User: The target is the His-Xaa-Ser system protein HxsD from Chitinophagaceae: MDTDFEITLQYKGTELLLQAHYVSTGYSYKINVEINGRIISFEPDEERNFRALLNEEDLAARDSIDKKLVEAIALQLVELFR

The starting antibody Fv, numbered sequentially along each chain, is: VH: QVQLVQSGAEVKKPGSSVKVSCKASGGSISKFQISWVRQAPGQGLEWMGWIILIYDITNYAQKFQGRVIITADESSNTAYMELNSLKSEDTAVYYCAKGLFNFGPPGDRDDDDDEDIWGQGTMVTVSS VL: DIVLTQTPLSLPVSLGDQASISCRSSQSHLPVRFKNNYHWYLQKPGQSPKLLIYKVSNRASGVPDRFSGSGSGTDFTLKISRVEAEDLGVYFCSQPLLFRIGTFGAGTKLELK

The predicted pose of the binder on its target:
Amino acid sequence: MDTDFEITLQYKGTELLLQAHYVSTGYSYKINVEINGRIISFEPDEERNFRALLNEEDLAARDSIDKKLVEAIALQLVELFR
Amino acid sequence: QVQLVQSGAEVKKPGSSVKVSCKASGGSISKFQISWVRQAPGQGLEWMGWIILIYDITNYAQKFQGRVIITADESSNTAYMELNSLKSEDTAVYYCAKGLFNFGPPGDRDDDDDEDIWGQGTMVTVSS
Amino acid sequence: DIVLTQTPLSLPVSLGDQASISCRSSQSHLPVRFKNNYHWYLQKPGQSPKLLIYKVSNRASGVPDRFSGSGSGTDFTLKISRVEAEDLGVYFCSQPLLFRIGTFGAGTKLELK
Repeated sequence: MDTDFEITLQYKGTELLLQAHYVSTGYSYKINVEINGRIISFEPDEERNFRALLNEEDLAARDSIDKKLVEAIALQLVELFR
Repeated sequence: QVQLVQSGAEVKKPGSSVKVSCKASGGSISKFQISWVRQAPGQGLEWMGWIILIYDITNYAQKFQGRVIITADESSNTAYMELNSLKSEDTAVYYCAKGLFNFGPPGDRDDDDDEDIWGQGTMVTVSS
Repeated sequence: DIVLTQTPLSLPVSLGDQASISCRSSQSHLPVRFKNNYHWYLQKPGQSPKLLIYKVSNRASGVPDRFSGSGSGTDFTLKISRVEAEDLGVYFCSQPLLFRIGTFGAGTKLELK
């Protein structure tokens, strides 16, 4: 089974194709999604919602990462694993 | 070597329920994606749903949503599929199957043991 | 939902023939896609399906080299270079999906003329 997959997402009138990777963390997992050359990790909670794990607070503070895009990806992941 | 052994054939009346068991040996069921697939006589294969016990995730095909319950018990190394409100069109052989990928801690996975394994099948006959 | 369309549904052969079975994925409308997650199974009467080819082109353990798989995108092919009697049965293509419900083709019956 491939642990690499593509996520299709409608965002601001455009269809995005995002590369995603399943990663085991032991008794849980995360989904790594490539966004504009960066990897953003998404972790499930016990209710199967996803949250982004933003590494490096300086990236989150000064980076132009589109937080609404990150939220849309998280919601799409919820739909995949509902 | 992983094996899946299913419970025996059953004859059921319409409106009743059936629960088929699938016991694993040679590996821990908690690391498997155990799928349930059925085949009506002379027909193709139909995916019903699956469970990944280590993540406590189940998923059901839309056709069976609300009628099927898939569970697993780590202590007995056994998965179960319960199908409720049986109809004559539910007459089929029901298979459990382990997918190729084993889930679990990265240091505990063994890619050399990734095998696609099917149970022997359980015939369920629904007749009035 | 993905539909896998197999052609032909019935394939009469003589022993020693080449055989070719096609599987076409209907679609990419799902919010998730896997590129190499296509498998081929053989089911003989009274038996469980048995894996022949996984991830498009890899032979499962114990599968003779007369079986080969190929394809990309939405079109996948299983070939048998010289059909033997033990190869007769129903062939299914399959696309399992990580964390979603997978699908099977309708099957191709390989049978003697």

Advisor: All structures and binding effects here are computed predictions, not laboratory measurements.

User: What does light N36K do? This CDR-L1 asparagine hydrogen-bonds through its backbone to target Asp2.

Advisor: It scores below the start, which remains the working design. The backbone bond survives, but heavy Pro105 leaves target Gly26 and light Lys55 leaves target Met1. The longer, charged side chain may shift the fit.

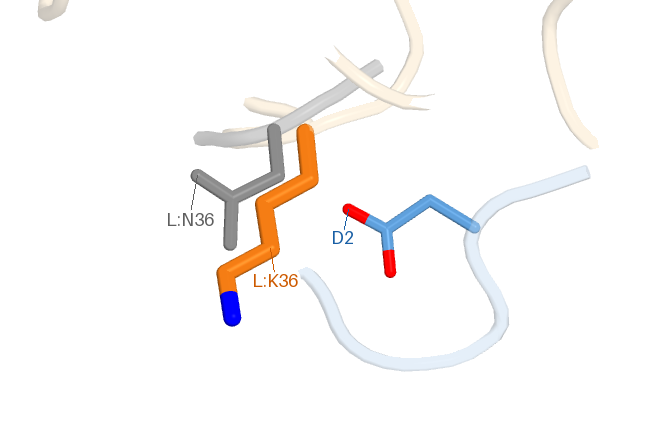
Light N36K near target Asp2, with the old side chain gray, the new one orange and target residues blue. Each close-up shows one of several predicted models, with close polar atoms joined by dashes; some don't hold up in repeat predictions, and the text doesn't count them.

User: And light L30Q, where the CDR-L1 leucine grazes target Thr8?

Advisor: This scores above the start and becomes the working design. Glutamine also just grazes Thr8, while light Arg100 gains packing against target Phe81. A polar residue may suit this peripheral position.

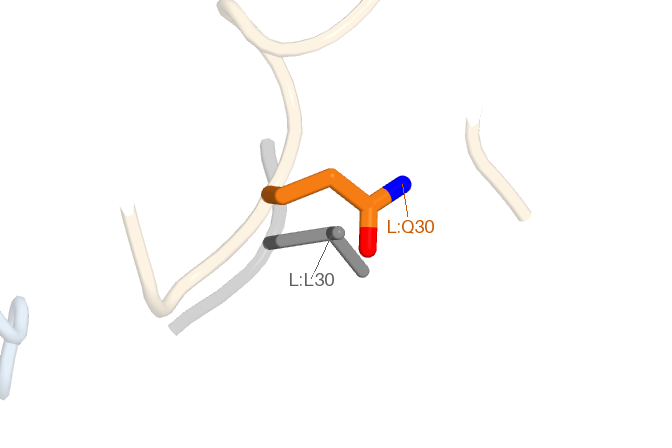
Light L30Q, with no target residue close enough to draw.

User: Heavy Ile54, in CDR-H2, rests against target Tyr27. What about I54A?

Advisor: The mutation scores below the working design and is dropped. Alanine hardly reaches Tyr27, and light Leu98 loses target Phe5. A methyl group is probably too small to cover the tyrosine ring.

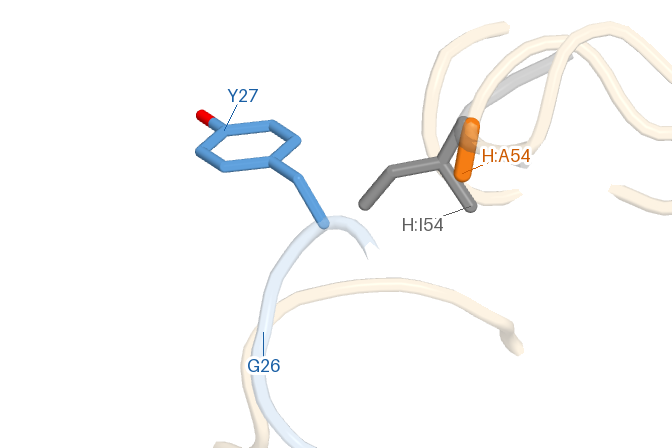
Heavy I54A beside target Gly26 and Tyr27.

User: How does light N37Y fare? The asparagine brushes target Asp2.

Advisor: It scores far below the working design, with no reliable pose. A bulky ring may not fit beside the target's N-terminus.

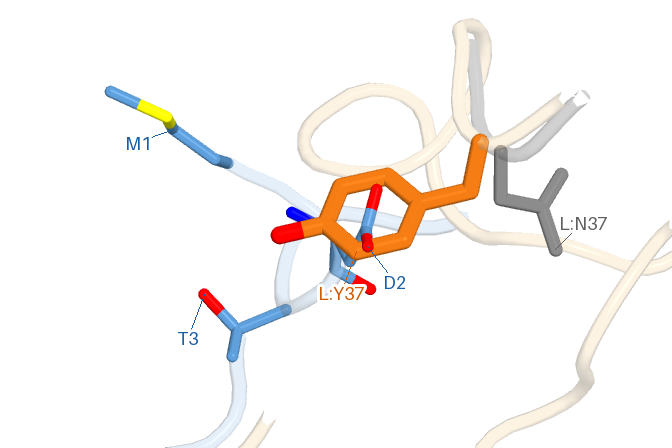
Light N37Y overlaid on the earlier pose, with target Met1, Asp2 and Thr3.

User: Light Leu98, in CDR-L3, packs against target Phe5 and Tyr22. What happens with L98I?

Advisor: The variant scores far below the working design. Isoleucine loses both rings and only skims target Asp2 and Thr3. Light Arg100 leaves target Phe81, though light Lys35 and Lys55 gain hydrogen bonds. Branching nearer the backbone likely spoils the fit.

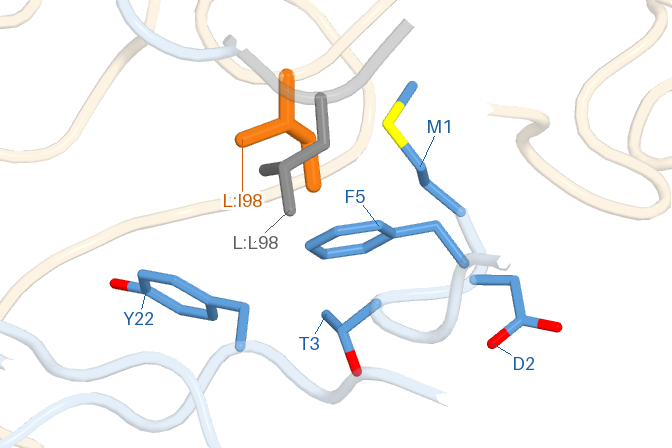
Light L98I among target Asp2, Thr3, Phe5 and Tyr22.

User: What of heavy I57K? This CDR-H2 isoleucine currently lies against target Arg48.

Advisor: It scores above the working design and is kept. Lysine hydrogen-bonds to the backbone of target Phe81, and heavy Tyr55 gains a bond to the backbone of target Ser28. A long side chain ending in an amine plausibly suits the free carbonyls at the target's helix end.

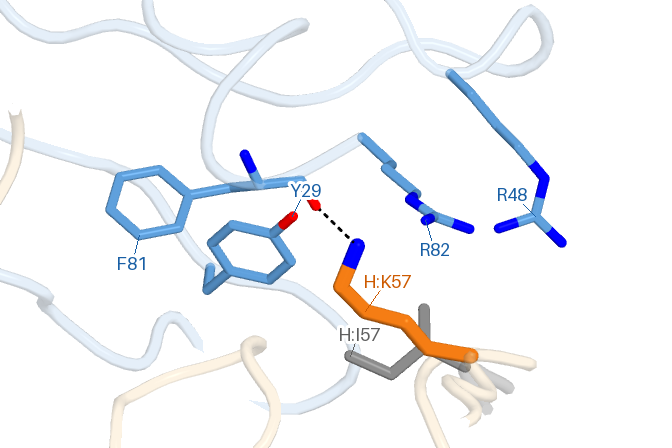
Heavy I57K with target Tyr29, Arg48, Phe81 and Arg82.

User: Consider heavy F32Y/D110S with light P96L/L97Q. None of the original residues touches the target consistently.

Advisor: Together they score above the working design, and all are carried forward. Light Leu96 packs against target Met1, which light Gln97 grazes; the mutated heavy residues still lack steady contact. Heavy Phe103 gains a backbone bond to target Ser24 and light Asn36 packs against target Asp2, while light Val32, Asn37 and Leu98 lose some packing. Covering the hydrophobic methionine may help, but no mutation is isolated.

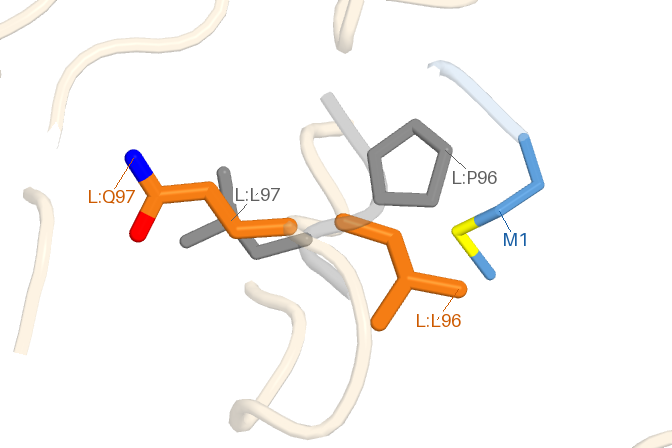
Light P96L/L97Q beside target Met1.

User: What about heavy I54Y/P106L with light R33I/L96M? In order, the old residues pack against target Tyr27, graze Ser24, pair backbones with Glu6 and cover Met1.

Advisor: This step scores far below the working design and yields no dependable pose. Tyrosine could crowd target Tyr27, but the cause cannot be singled out.

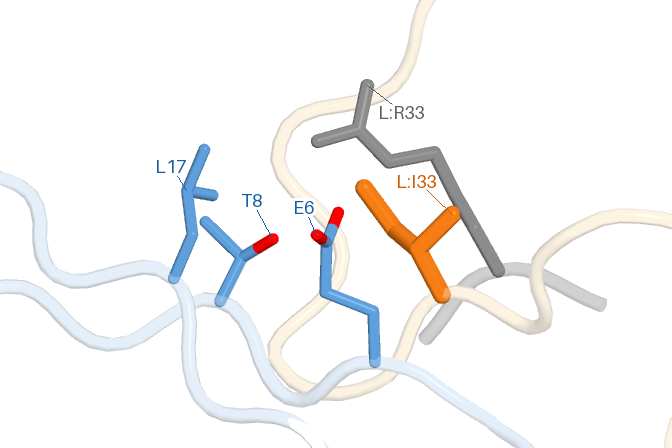
Light R33I with target Glu6, Thr8 and Leu17.

User: Light Phe34, in CDR-L1, sits against target Asp2 and Phe5. How does F34L do?

Advisor: Alone, it scores far below the working design. Leucine makes no lasting contact, and light Lys35 and Asn36 lose their backbone bonds to target Asp2, although light Asn37 gains a bond there. The phenyl ring probably seats this loop on the target.

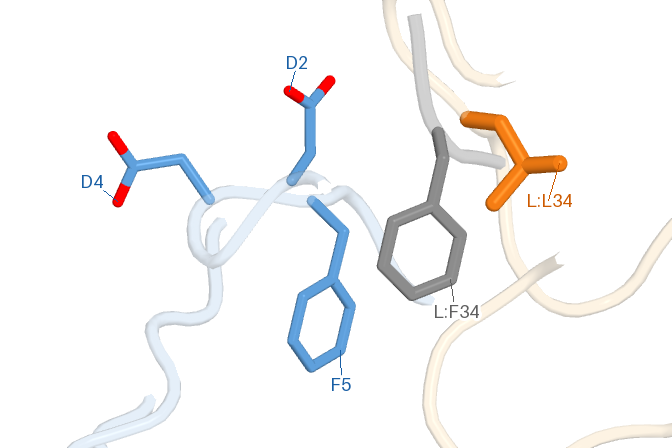
Light F34L near target Asp2, Asp4 and Phe5.

User: And heavy F101M/P106A with light V32G/L98Y? Heavy Phe101 contacts target Met1, Thr3 and Tyr22, and heavy Pro106 skims Ser24. Light Val32 meets target Phe5 and Leu80; light Leu98 now meets Met1 and Tyr22.

Advisor: The combination scores far below the working design, without a trustworthy pose. Reshaping several hydrophobic contacts at once may undo the packing.

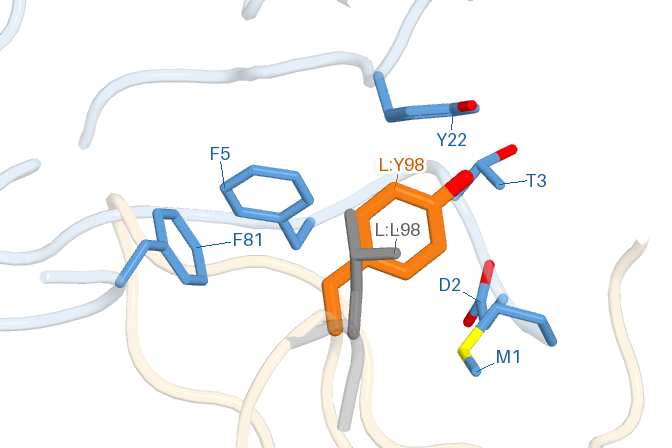
Light L98Y overlaid on the earlier pose, with target Met1, Phe5 and Tyr22.

User: Take heavy I54L/Y55V/P105H with light R33H. Heavy Tyr55 hydrogen-bonds to target Tyr22 and Ser28 and packs along Tyr27 to Tyr29. The others contact target Tyr27, Gly26 and Glu6, respectively.

Advisor: These score far below the working design. Heavy Leu54 and light His33 preserve their contacts, but heavy Val55 loses the hydrogen bonds and most packing, and heavy His105 merely brushes target Ser24. Those losses are the likelier causes.

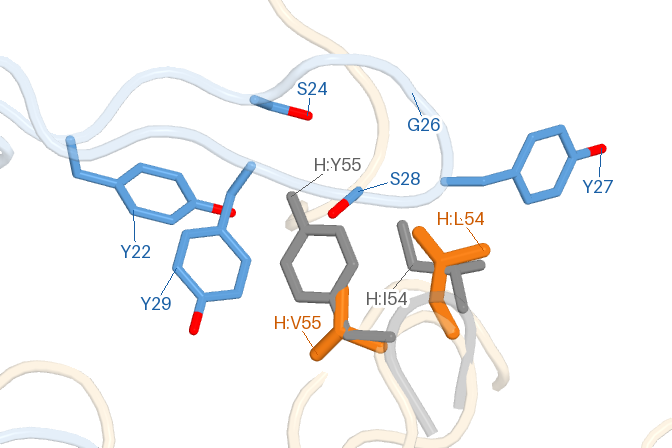
Heavy Y55V/I54L with target Tyr22, Tyr27, Ser28 and Tyr29.

User: What about heavy I54V/Y55F with light F34W/L98R? The heavy pair engages target Tyr22 and Tyr27 to Tyr29; the light pair covers Asp2, Phe5, Met1 and Tyr22.

Advisor: No convincing pose emerges, and the variant scores far below the working design. Removing the tyrosine hydroxyl or placing a charge at light 98 could each contribute.

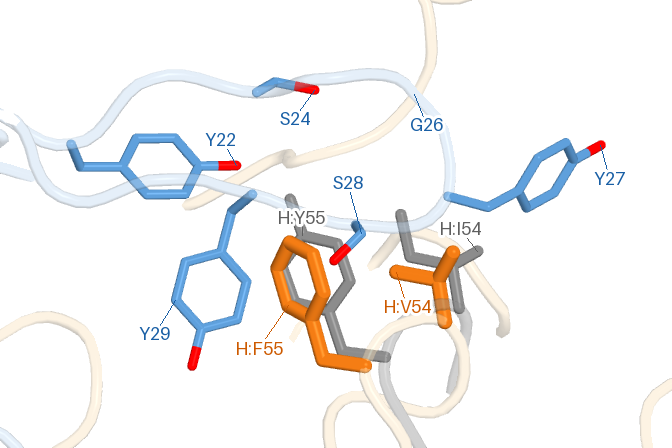
Heavy Y55F/I54V overlaid on the earlier pose, with target Tyr22, Tyr27 and Ser28.

User: How about heavy Y55F/P106L with light N36S/K55S? The heavy residues touch target Tyr22, Ser24 and Tyr27 to Tyr29; the light ones touch Asp2 and Met1.

Advisor: This also scores far below the working design, its pose unresolved. Phenylalanine cannot make tyrosine's side-chain hydrogen bonds, and serines offer less packing, though neither effect is separated.

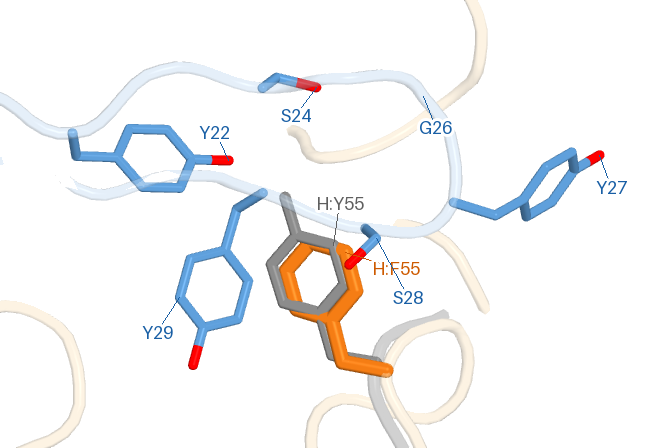
Heavy Y55F overlaid on the earlier pose, with target Tyr22, Ser28 and Tyr29.

User: And heavy N59P with light R33K/F34H/L98F? Heavy Asn59 has no stable contact. The light residues meet target Glu6, Asp2 and Phe5, and Met1 and Tyr22, respectively.

Advisor: The set scores far below the working design and cannot be placed reliably. Proline might distort the heavy strand, or the new rings might fit poorly.

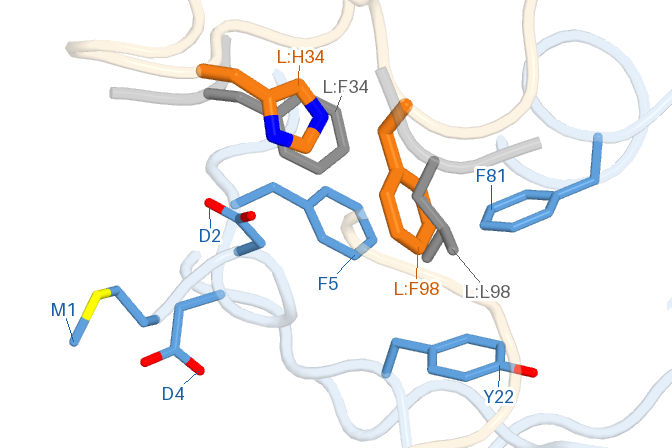
Light L98F/F34H with target Met1, Asp2, Phe5 and Tyr22.

User: Consider heavy F101V/G104V with light N36R/L98I. Heavy Gly104 bonds through its backbone to target Ser24; the others contact target Met1, Asp2, Thr3 and Tyr22.

Advisor: It scores far below the working design, lacking a credible pose. Light L98I already did badly alone and may suffice to explain this.

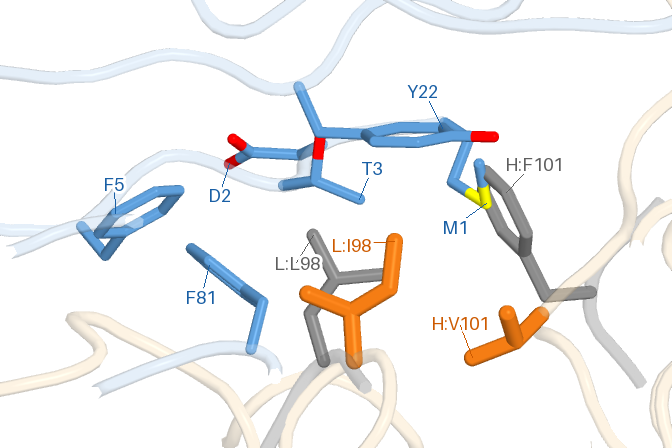
Light L98I and heavy F101V with target Met1, Thr3 and Tyr22.

User: What does light L98Q do, replacing the leucine against target Met1 and Tyr22?

Advisor: Glutamine scores far below the working design and leaves the pose uncertain. Considering every replacement tried here, the site seems to need both leucine's shape and its hydrophobicity.

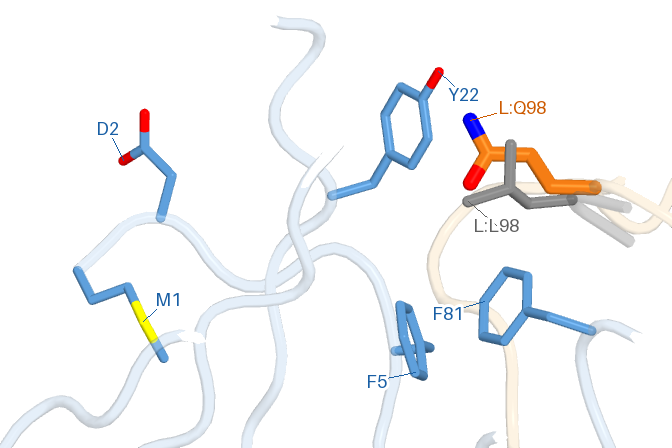
Light L98Q with target Met1, Phe5 and Tyr22.

User: What about heavy Y55N/F101I with light P31A/R100S? The heavy residues contact target Met1, Thr3, Tyr22 and Tyr27 to Tyr29. Light Pro31 pairs backbones with target Thr8 and touches Leu80; light Arg100 bonds to Leu80's backbone and packs against Phe81.

Advisor: The variant scores far below the working design and docks differently. Heavy Asn55 now grazes target Glu79 and Leu80, heavy Ile101 retains Thr3 and Tyr22, and both mutated light residues lose steady contact. Removing several anchors probably permits the shift.

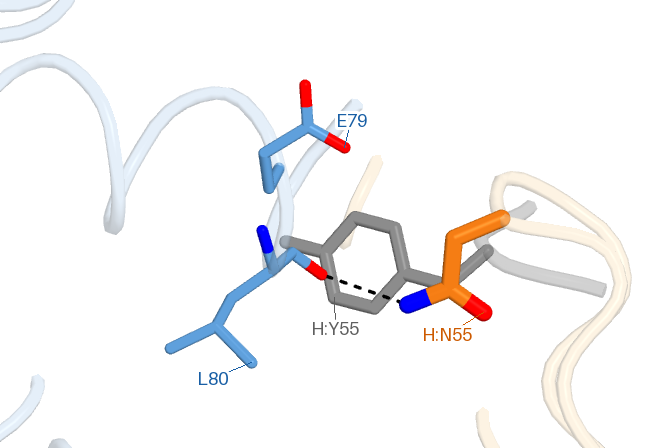
Heavy Y55N near target Glu79 and Leu80, with the old binder overlaid on the new pose.

User: Which design is best overall, and what does this target want?

Advisor: The best carries heavy F32Y/I57K/D110S and light L30Q/P96L/L97Q. It scores far above the start, with a confidently predicted interface: VH: QVQLVQSGAEVKKPGSSVKVSCKASGGSISKYQISWVRQAPGQGLEWMGWIILIYDKTNYAQKFQGRVIITADESSNTAYMELNSLKSEDTAVYYCAKGLFNFGPPGDRSDDDDEDIWGQGTMVTVSS VL: DIVLTQTPLSLPVSLGDQASISCRSSQSHQPVRFKNNYHWYLQKPGQSPKLLIYKVSNRASGVPDRFSGSGSGTDFTLKISRVEAEDLGVYFCSQLQLFRIGTFGAGTKLELK

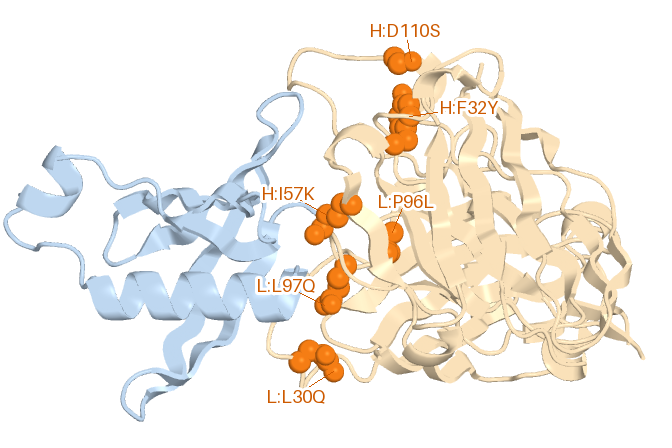
The final complex, with the target pale blue, the binder pale orange and side chains differing from the start as orange spheres.

The predictions favor closely fitted hydrophobic side chains around the target's Met1, Phe5, Tyr22 and Tyr27. Single mutations support leucine at light 98, phenylalanine at light 34 and isoleucine over alanine at heavy 54. They also favor glutamine at light 30 and lysine at heavy 57, which reaches the target's helix end.

Heavy Tyr55, Phe101 and Phe103 and light Phe99 surround target Tyr22, while light Leu96 covers Met1 and light Arg100 holds Leu80 and Phe81, though none is tested alone. Backbone hydrogen bonds tie CDR-L1 to target Asp2, Glu6 and Thr8, and CDR-H3 to Ser24.

The predictions argue against lysine at light 36, tyrosine at light 37, replacing light Leu98 or Phe34 even with similar residues, and changing several established contacts together.